Researcher: Which surface of the target does the binder cover?

Modeller: The target is a DUF4183 domain-containing protein from the Bacillus cereus group, and the binder covers a patch of strands and neighbouring loops, rich in serine, threonine, proline and small hydrophobic residues. All structures and outcomes here are computed predictions, not experimental measurements.

Researcher: The target sequence is: MPLQLMKVTVNATTTVNPNLKSTKYFYITPTSVPAGTPFAINFSLFRNDNGNPVTLPIFLPTNGYANLYMNGVLQMNAILSFTSSTPTTGSVVITIPGSPDTVILSGTPIILEIVTIDSDDSTTTIQT

The starting design, an 81-residue minibinder, is: SKAEAAKARAEARNNAKETFEAMNKEAGGKLKGKEKKKIYKEIDDLFAKYDKAYKKGKFDEKKAFQDFTKLMEKIERAVNQ

In silico complex, binder last:
């Protein structure tokens, strides 16, 4: 009477759905901005894509990146920091690269783009 | 030019003061009198350091950024006391 061995096969499949979100914040300089010298912009002075005041704090993403545009041109080596978690008293501190004699004129549009990369829930299917 | 850059630094100093006033107003206007005067002095002193460093050709952008960020953080904590 022969014994028959049963082999159990296990297969697993994991699906990851990356989700990229880009949020843009808009500001127009009321004065000239010096290159090299730090300059602060209160979060409440930014406008969102709908032209409304910012209602949530601005963060540098832990998984993502930030870009700074001036007159629609991406800035290299811009230095950014965010001083608070509140939209009413927090600010972005920027330093524009350039020679010490360089200024950015008043009325210059500034766009801060925050790109965050999140993953949706992963799904693992086990088959036998 | 150097003159335009010096004017722009003076405008940045005034912007820091205006930013402080806006933060204080939004937080309920808690800082008054001597407390406000102290913050104005700290802003003036920091930008005087920047002007001196530019004149000497020894401006350190990274240090300036760190110092200004620390000052802005201090101001925000103060207005929210």
């Amino acid at each position: 009477m022969p014994l028959q061995l049963m082999k159990v096969t296990v297969n697993a499949t994991t699906t990851v759905n990356p989700n990229l979100k880009s949020t843009k914040y808009f500001y127009i300089t009321p004065t000239s901005v010096p290159a090299g010298t730090p300059f602060a912009i209160n979060f409440s002075l930014f406008r969102n894509d709908n032209g409304n005041p910012v209602t949530l704090p601005i963060f540098l993403p832990t998984n993502g990146y930030a870009n700074l545009y001036m007159n629609g041109v991406l800035q290299m080596n811009a230095i950014l920091s965010f001083t608070s978690s509140t939209p009413t008293t927090g600010s972005v501190v920027i330093t524009i690269p350039g020679s010490p004699d360089t200024v950015i004129l008043s009325g210059t549009p500034i766009i801060l783009e925050i790109v965050t990369i999140d993953s949706d829930d992963s799904t693992t299917t086990i088959q036998t | 030019s150097k003159a335009e850059a010096a004017k722009a630094r003076a405008e940045a100093r005034n912007n820091a003061k205006e930013t402080f006033e806006a933060m204080n107003k939004e937080a309920g206007g808690k800082l008054k009198g001597k407390e406000k005067k102290k913050i104005y002095k700290e802003i003036d002193d920091l930008f005087a350091k920047y002007d001196k460093a530019y004149k000497k050709g020894k401006f350190d952008e990274k240090k300036a950024f760190q110092d200004f960020t620390k000052l802005m953080e201090k101001i925000e904590r103060a207005v929210n006391q």

How do they fit together?

Modeller: The binder's first helix runs along the target's Thr31 to Ala40, its second meets the loop around Thr37, and its third crosses the strands carrying Ser81 and Val93. This design is the current lead as we begin.

Researcher: The first step pairs Ala8Val with Ala12Ile, both in the first helix. What happens?

Modeller: The design is predicted to bind much more weakly. Both larger side chains still meet the target's Pro34, and Val8 adds target Val33, but neighbouring binder residues lose touch with target Thr31, Pro34 and Asp101. The bulk may prop the helix away, though neither mutation can be blamed alone.

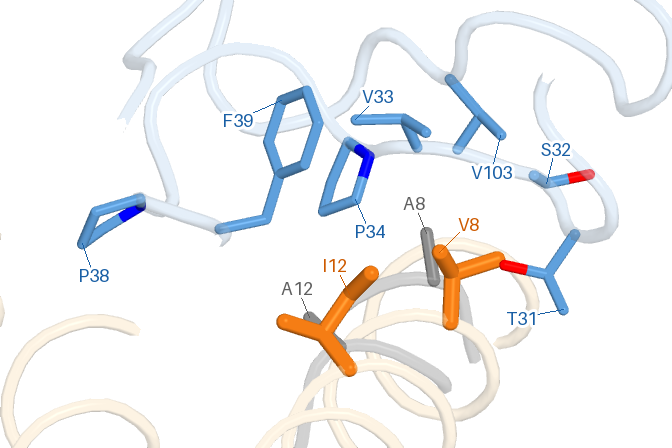
Ala8Val and Ala12Ile near target Ser32, Pro34 and Phe39, with old side chains gray, new ones orange and target residues blue. Here and below, any dashes link polar atoms that lie close in one sampled model; the text counts only contacts that most of the models share.

Researcher: What about Glu61Ser, in the third helix?

Modeller: Predicted binding is about the same. Like the glutamate, the serine rests against the target's Gly36, and it adds a hydrogen bond to that backbone. This brings no evident advantage, so Glu61 stays.

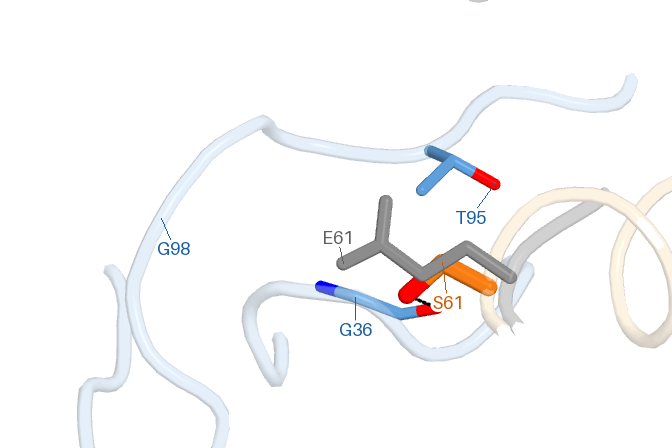
Glu61Ser beside target Gly36, Thr95 and Gly98.

Researcher: And Met72His, further along that helix?

Modeller: It is predicted to bind far more weakly. The flexible, nonpolar methionine lies against the target's Ala40, where a rigid polar ring may fit poorly. That is a guess, because the variant cannot be placed on the target with confidence.

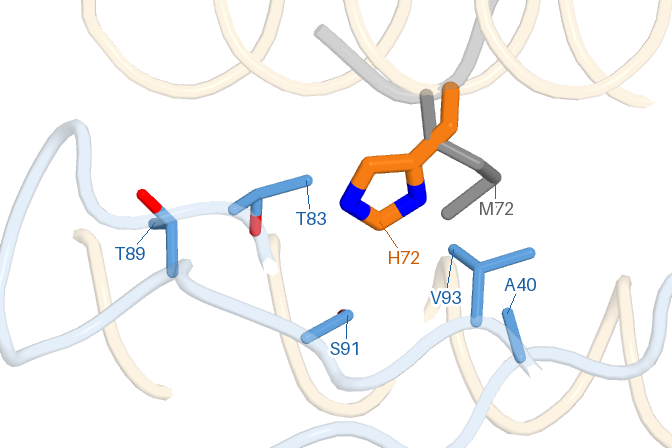
Met72His with target Ala40, Thr83 and Val93.

Researcher: How does Glu11Val fare in the first helix?

Modeller: Much weaker binding is predicted. Glutamate hydrogen-bonds to both the backbone and side chain of the target's Ser32. Valine still touches target Thr31 but cannot make those bonds, which probably accounts for the loss.

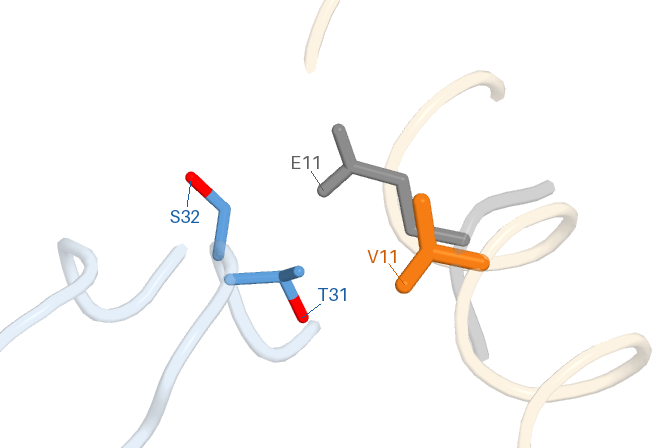
Glu11Val next to target Thr31 and Ser32.

Researcher: Suppose Tyr54Val, in the second helix, comes with Phe65Lys, in the third.

Modeller: That pair is predicted to bind much more weakly. Valine gives up the tyrosine's hydrogen bonds to the target's Ala35 and Thr37. Lysine abandons the phenylalanine's seat on target Ile79, Leu80, Ser81, Val93 and Ile94, bonding instead to the backbone of Ala78. Either loss could be costly.

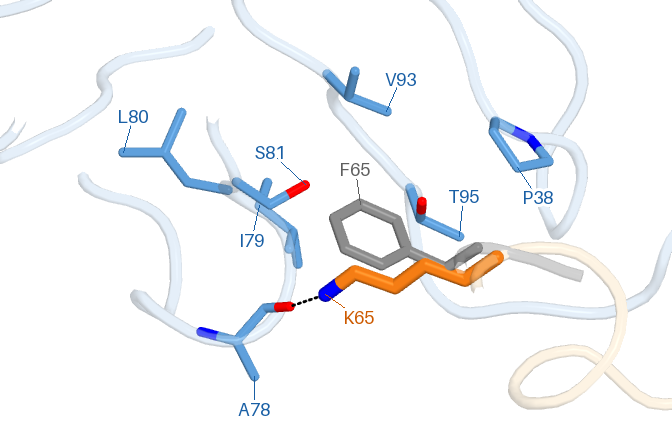
Phe65Lys with target Ala78, Ile79, Ser81 and Val93.

Researcher: What comes of Thr19Val in the first helix with Glu76Asp in the third?

Modeller: The design is predicted to bind more tightly, and it becomes the current lead with both mutations. Threonine only grazes the target's Ala40 and Asn42, while the similarly shaped but nonpolar valine settles against them. The shorter aspartate trades a hydrogen bond to target Thr89 for bonds to the backbone and side chain of Ser85. Both plausibly help, but their contributions cannot be separated.

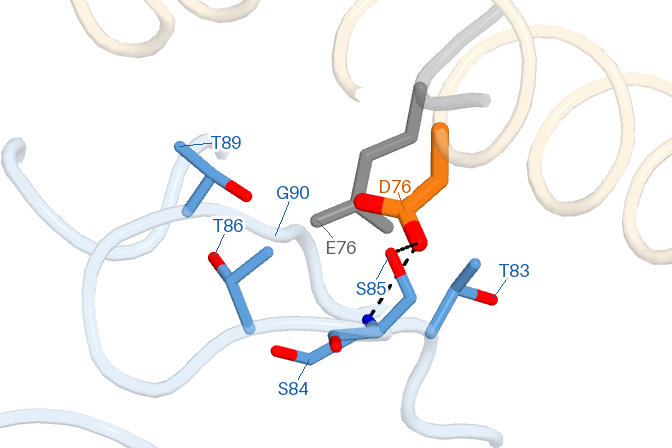
Glu76Asp beside target Ser84, Ser85 and Thr89.

Researcher: Next comes Glu26Tyr, in the first helix.

Modeller: This one is predicted to bind more weakly than the current lead. Glutamate hydrogen-bonds to the target's Ser44, whereas tyrosine merely leans on Ser44 and Thr88. These small hydroxyl-bearing residues seem to suit a carboxylate better than a large ring.

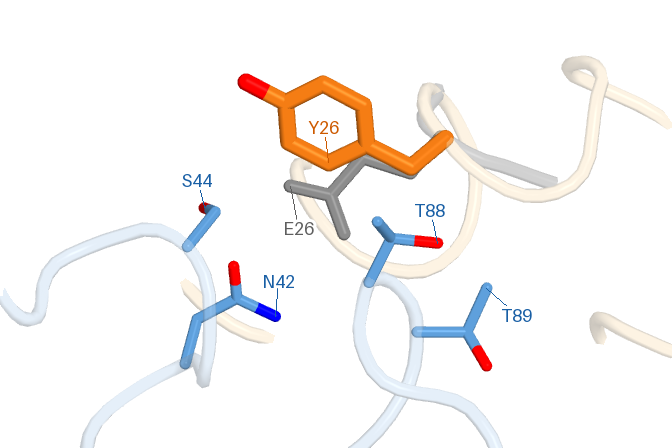
Glu26Tyr near target Asn42, Ser44 and Thr88.

Researcher: What do Phe68Trp and Asn80Asp do in the third helix?

Modeller: Together they are predicted to bind far more weakly. Tryptophan meets the same target residues as phenylalanine, Pro38, Ala40 and Val93, while Asp80 loses the asparagine's hold on target Ser85 and Thr86. Contacts also slip at binder positions 11, 19 and 65, so the larger ring may disturb the fit, although the new charge could contribute.

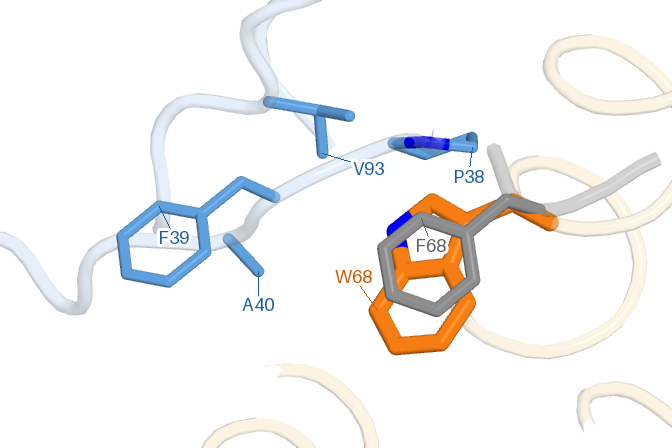
Phe68Trp with target Pro38, Phe39, Ala40 and Val93.

Researcher: And Phe65Trp with Met72Leu?

Modeller: The prediction is that the design binds more weakly. Tryptophan gains a hydrogen bond to the target's Ser81 but no longer lies against Ile79, Leu80 or Ile94. Leucine only brushes target Val93, on which methionine rests in the current lead. Both sites appear to fit less snugly, and either could be responsible.

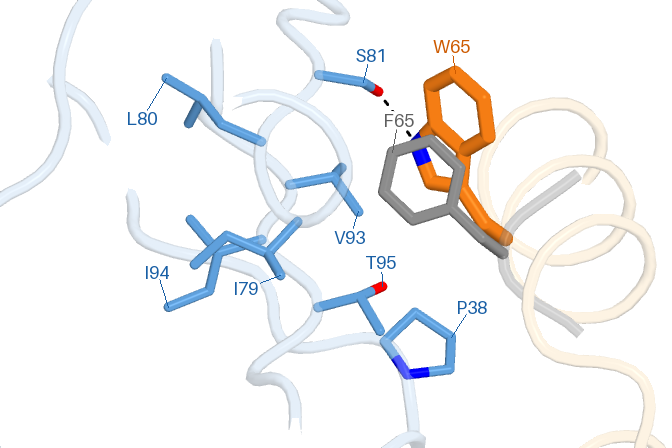
Phe65Trp with target Ile79, Ser81, Val93 and Ile94.

Researcher: What about Phe65His on its own?

Modeller: It is predicted to bind more tightly and joins Val19 and Asp76 in the current lead. Histidine keeps all of the phenylalanine's target partners and adds hydrogen bonds to the target's Ser81 and Thr95, although binder Thr69 loses its own bond to Ser81. A compact ring with polar nitrogens seems well matched to a site that mixes hydrophobic side chains with hydroxyls.

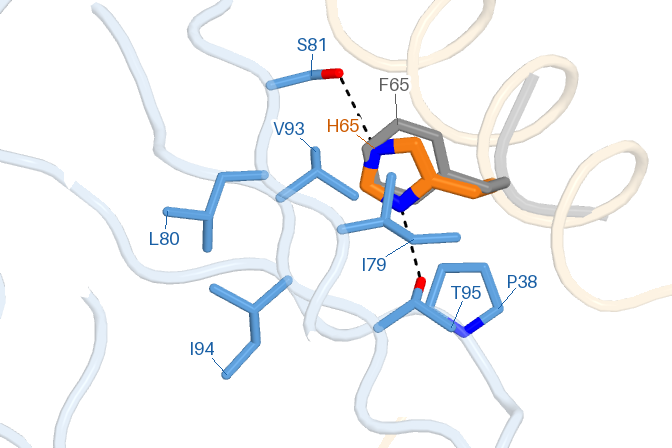
Phe65His among target Ile79, Ser81, Val93 and Thr95.

Researcher: How does the design respond to Val19Ser with Phe68Ile?

Modeller: It is predicted to bind much more weakly. Serine replaces the valine's packing on the target's Ala40 and Asn42 with hydrogen bonds to their backbone. Isoleucine keeps target Pro38 and Val93 but misses Phe39 and Ala40. The new bonds apparently cannot make up for thinner packing along this strand.

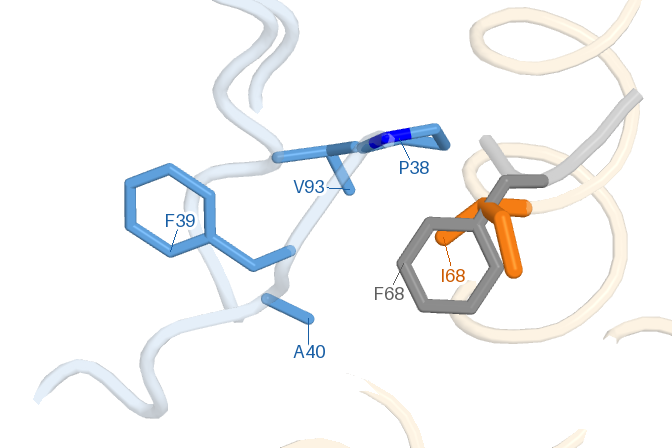
Phe68Ile against target Pro38, Phe39, Ala40 and Val93.

Researcher: What if Ala22Val and Glu26Asp go into the first helix together?

Modeller: Predicted binding hardly changes, and neither is kept. Valine makes fuller contact with the target's Asn42 than alanine does, while aspartate retains the hydrogen bond to target Ser44 but drops the one to Asn42. The gains and losses may offset each other.

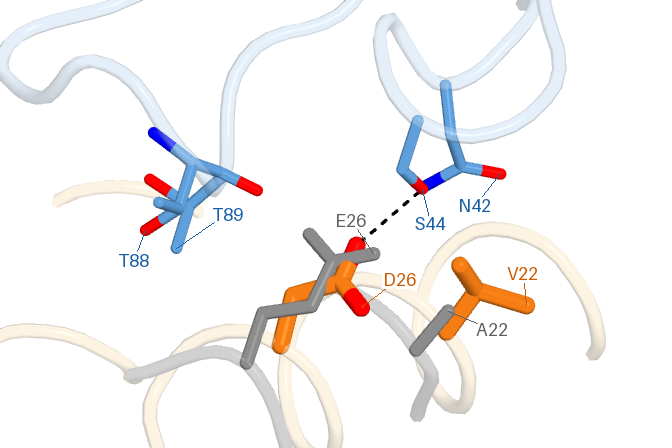
Glu26Asp and Ala22Val near target Asn42 and Ser44.

Researcher: And Ser1Asn, at the binder's N-terminus, with Glu61Thr?

Modeller: The design is predicted to bind about as tightly as the current lead, which stays. Position 1 bonds to the target's Asp101 backbone to backbone, which either residue can do. Thr61 gives up the glutamate's contact with target Pro97 and its bond to the Gly98 backbone, so these seem dispensable.

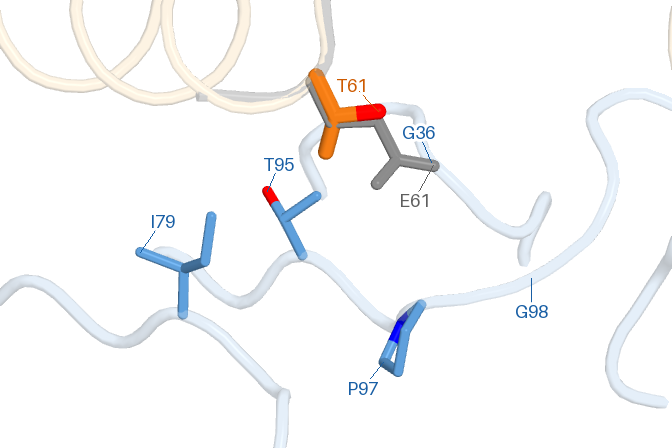
Glu61Thr near target Gly36, Pro97 and Gly98.

Researcher: What happens when Glu26Asp accompanies His65Ile?

Modeller: Far weaker binding is predicted. Isoleucine still touches the target's Ile79, Leu80 and Val93, but loses Ile94 and the hydrogen bonds to Ser81 and Thr95. Asp26 here just touches target Thr88, without bonding to Asn42 or Ser44. Since Glu26Asp is tolerated alongside Ala22Val, losing the histidine is the likelier cause, though it is not isolated.

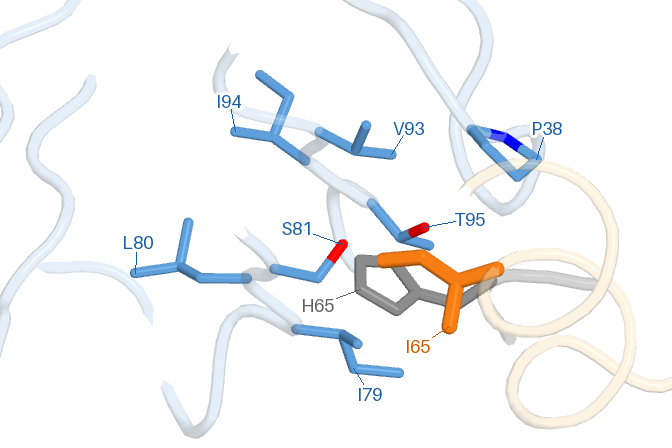
His65Ile among target Ile79, Ser81, Val93 and Thr95.

Researcher: And Glu26Asp with Glu4Met, near the start of the first helix?

Modeller: This pair leaves predicted binding essentially unchanged and is not carried forward. Methionine, like glutamate, only skims the target's Val103. Aspartate keeps the bond to target Ser44, again suggesting that the shorter acid can serve.

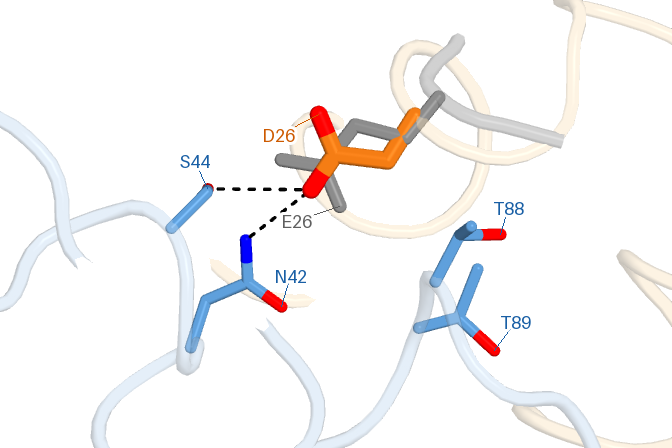
Glu26Asp beside target Asn42, Ser44 and Thr88.

Researcher: What does Phe68Ile do by itself?

Modeller: It is predicted to bind more weakly. Again the target's Phe39 and Ala40 drop out of reach, and binder Ala12 and Asn15 also lose contact with Phe39. The flat ring probably spans this patch better than a branched chain. The loss is smaller than when Val19Ser is included, which suggests that Val19 matters too.

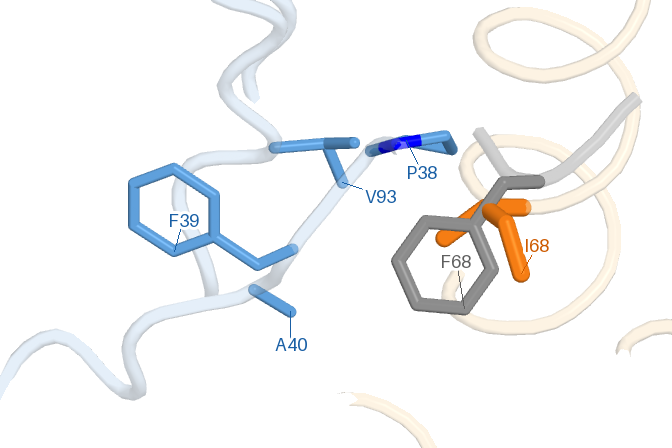
Phe68Ile alone, with target Pro38, Phe39, Ala40 and Val93.

Researcher: How about reversing a charge with Glu4Arg?

Modeller: Predicted binding stays about level, so Glu4 remains. Arginine reaches the target's Val103 more fully, while a few contacts with target Ser32 and Thr37 fade elsewhere. This peripheral position seems to care little about charge.

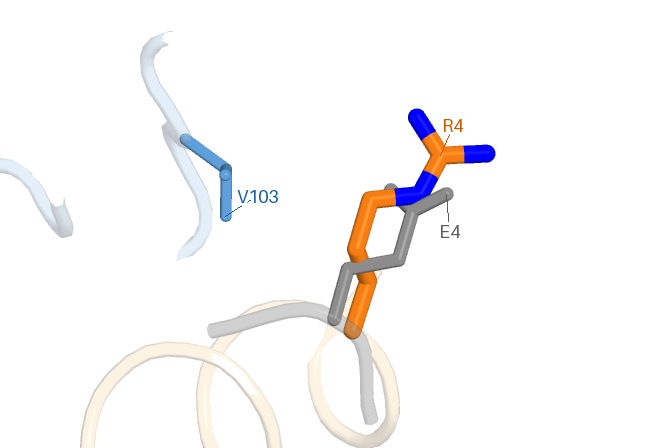
Glu4Arg next to target Val103.

Researcher: And Asn80Ala, at the end of the third helix?

Modeller: It is predicted to bind about as tightly as the current lead and is not adopted. Alanine loses the hydrogen bond to the target's Thr89 and scarcely reaches Thr86. An exposed bond like this may be worth little, since water can replace it.

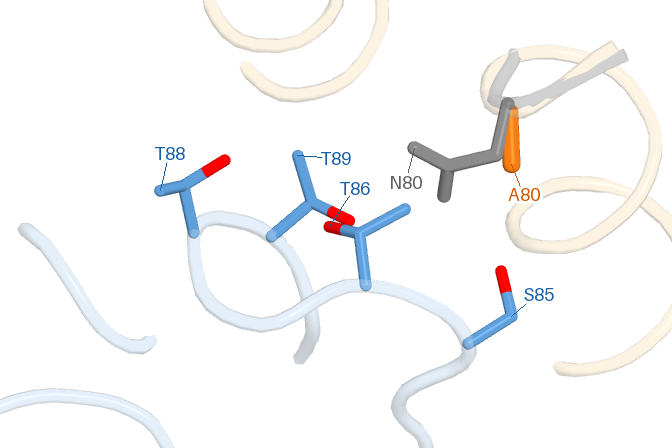
Asn80Ala near target Ser85, Thr86 and Thr89.

Researcher: Which design comes out best overall?

Modeller: The one carrying Thr19Val, Glu76Asp and Phe65His. It is predicted to bind more tightly than the starting design, and its modelled interface is confident.

Its sequence is: SKAEAAKARAEARNNAKEVFEAMNKEAGGKLKGKEKKKIYKEIDDLFAKYDKAYKKGKFDEKKAHQDFTKLMEKIDRAVNQ

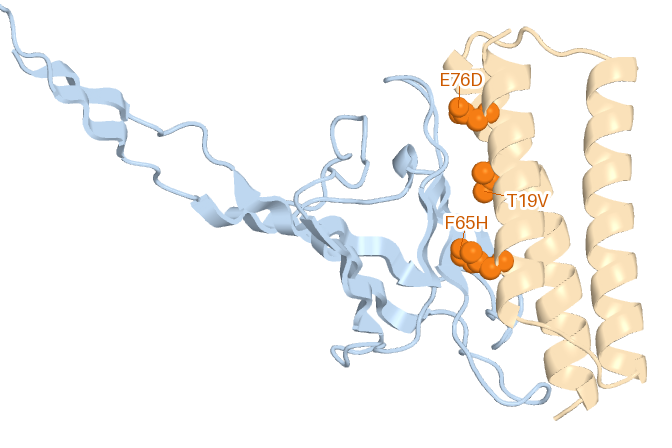
The whole final complex, with the target pale blue, the binder pale orange and side chains that differ from the start as orange spheres.

Researcher: So what does this target want from a binder?

Modeller: The predictions favor closely fitted packing on the strands, supported by well-placed hydrogen bonds. In the binder's third helix, that means histidine at 65 to reach the target's Ser81 and Thr95, phenylalanine at 68 across target Pro38 to Ala40 and Val93, and flexible methionine at 72. In the first helix, they favor glutamate at 11 for target Ser32 and an acid at 26 near target Ser44. Binder Val19 and Asp76 are favored as a pair, and Tyr54 looks worth keeping for its bonds to the target's Thr37 loop, though it is never changed alone.

Binder positions 1, 4, 61 and 80 tolerate some change without predicted gain. The predictions disfavor valine at 11, tyrosine at 26, isoleucine at 68 and histidine at 72. On evidence from paired mutations, they also warn against enlarging Ala8 and Ala12 together, serine at 19, tryptophan at 65 or 68, and lysine or isoleucine at 65.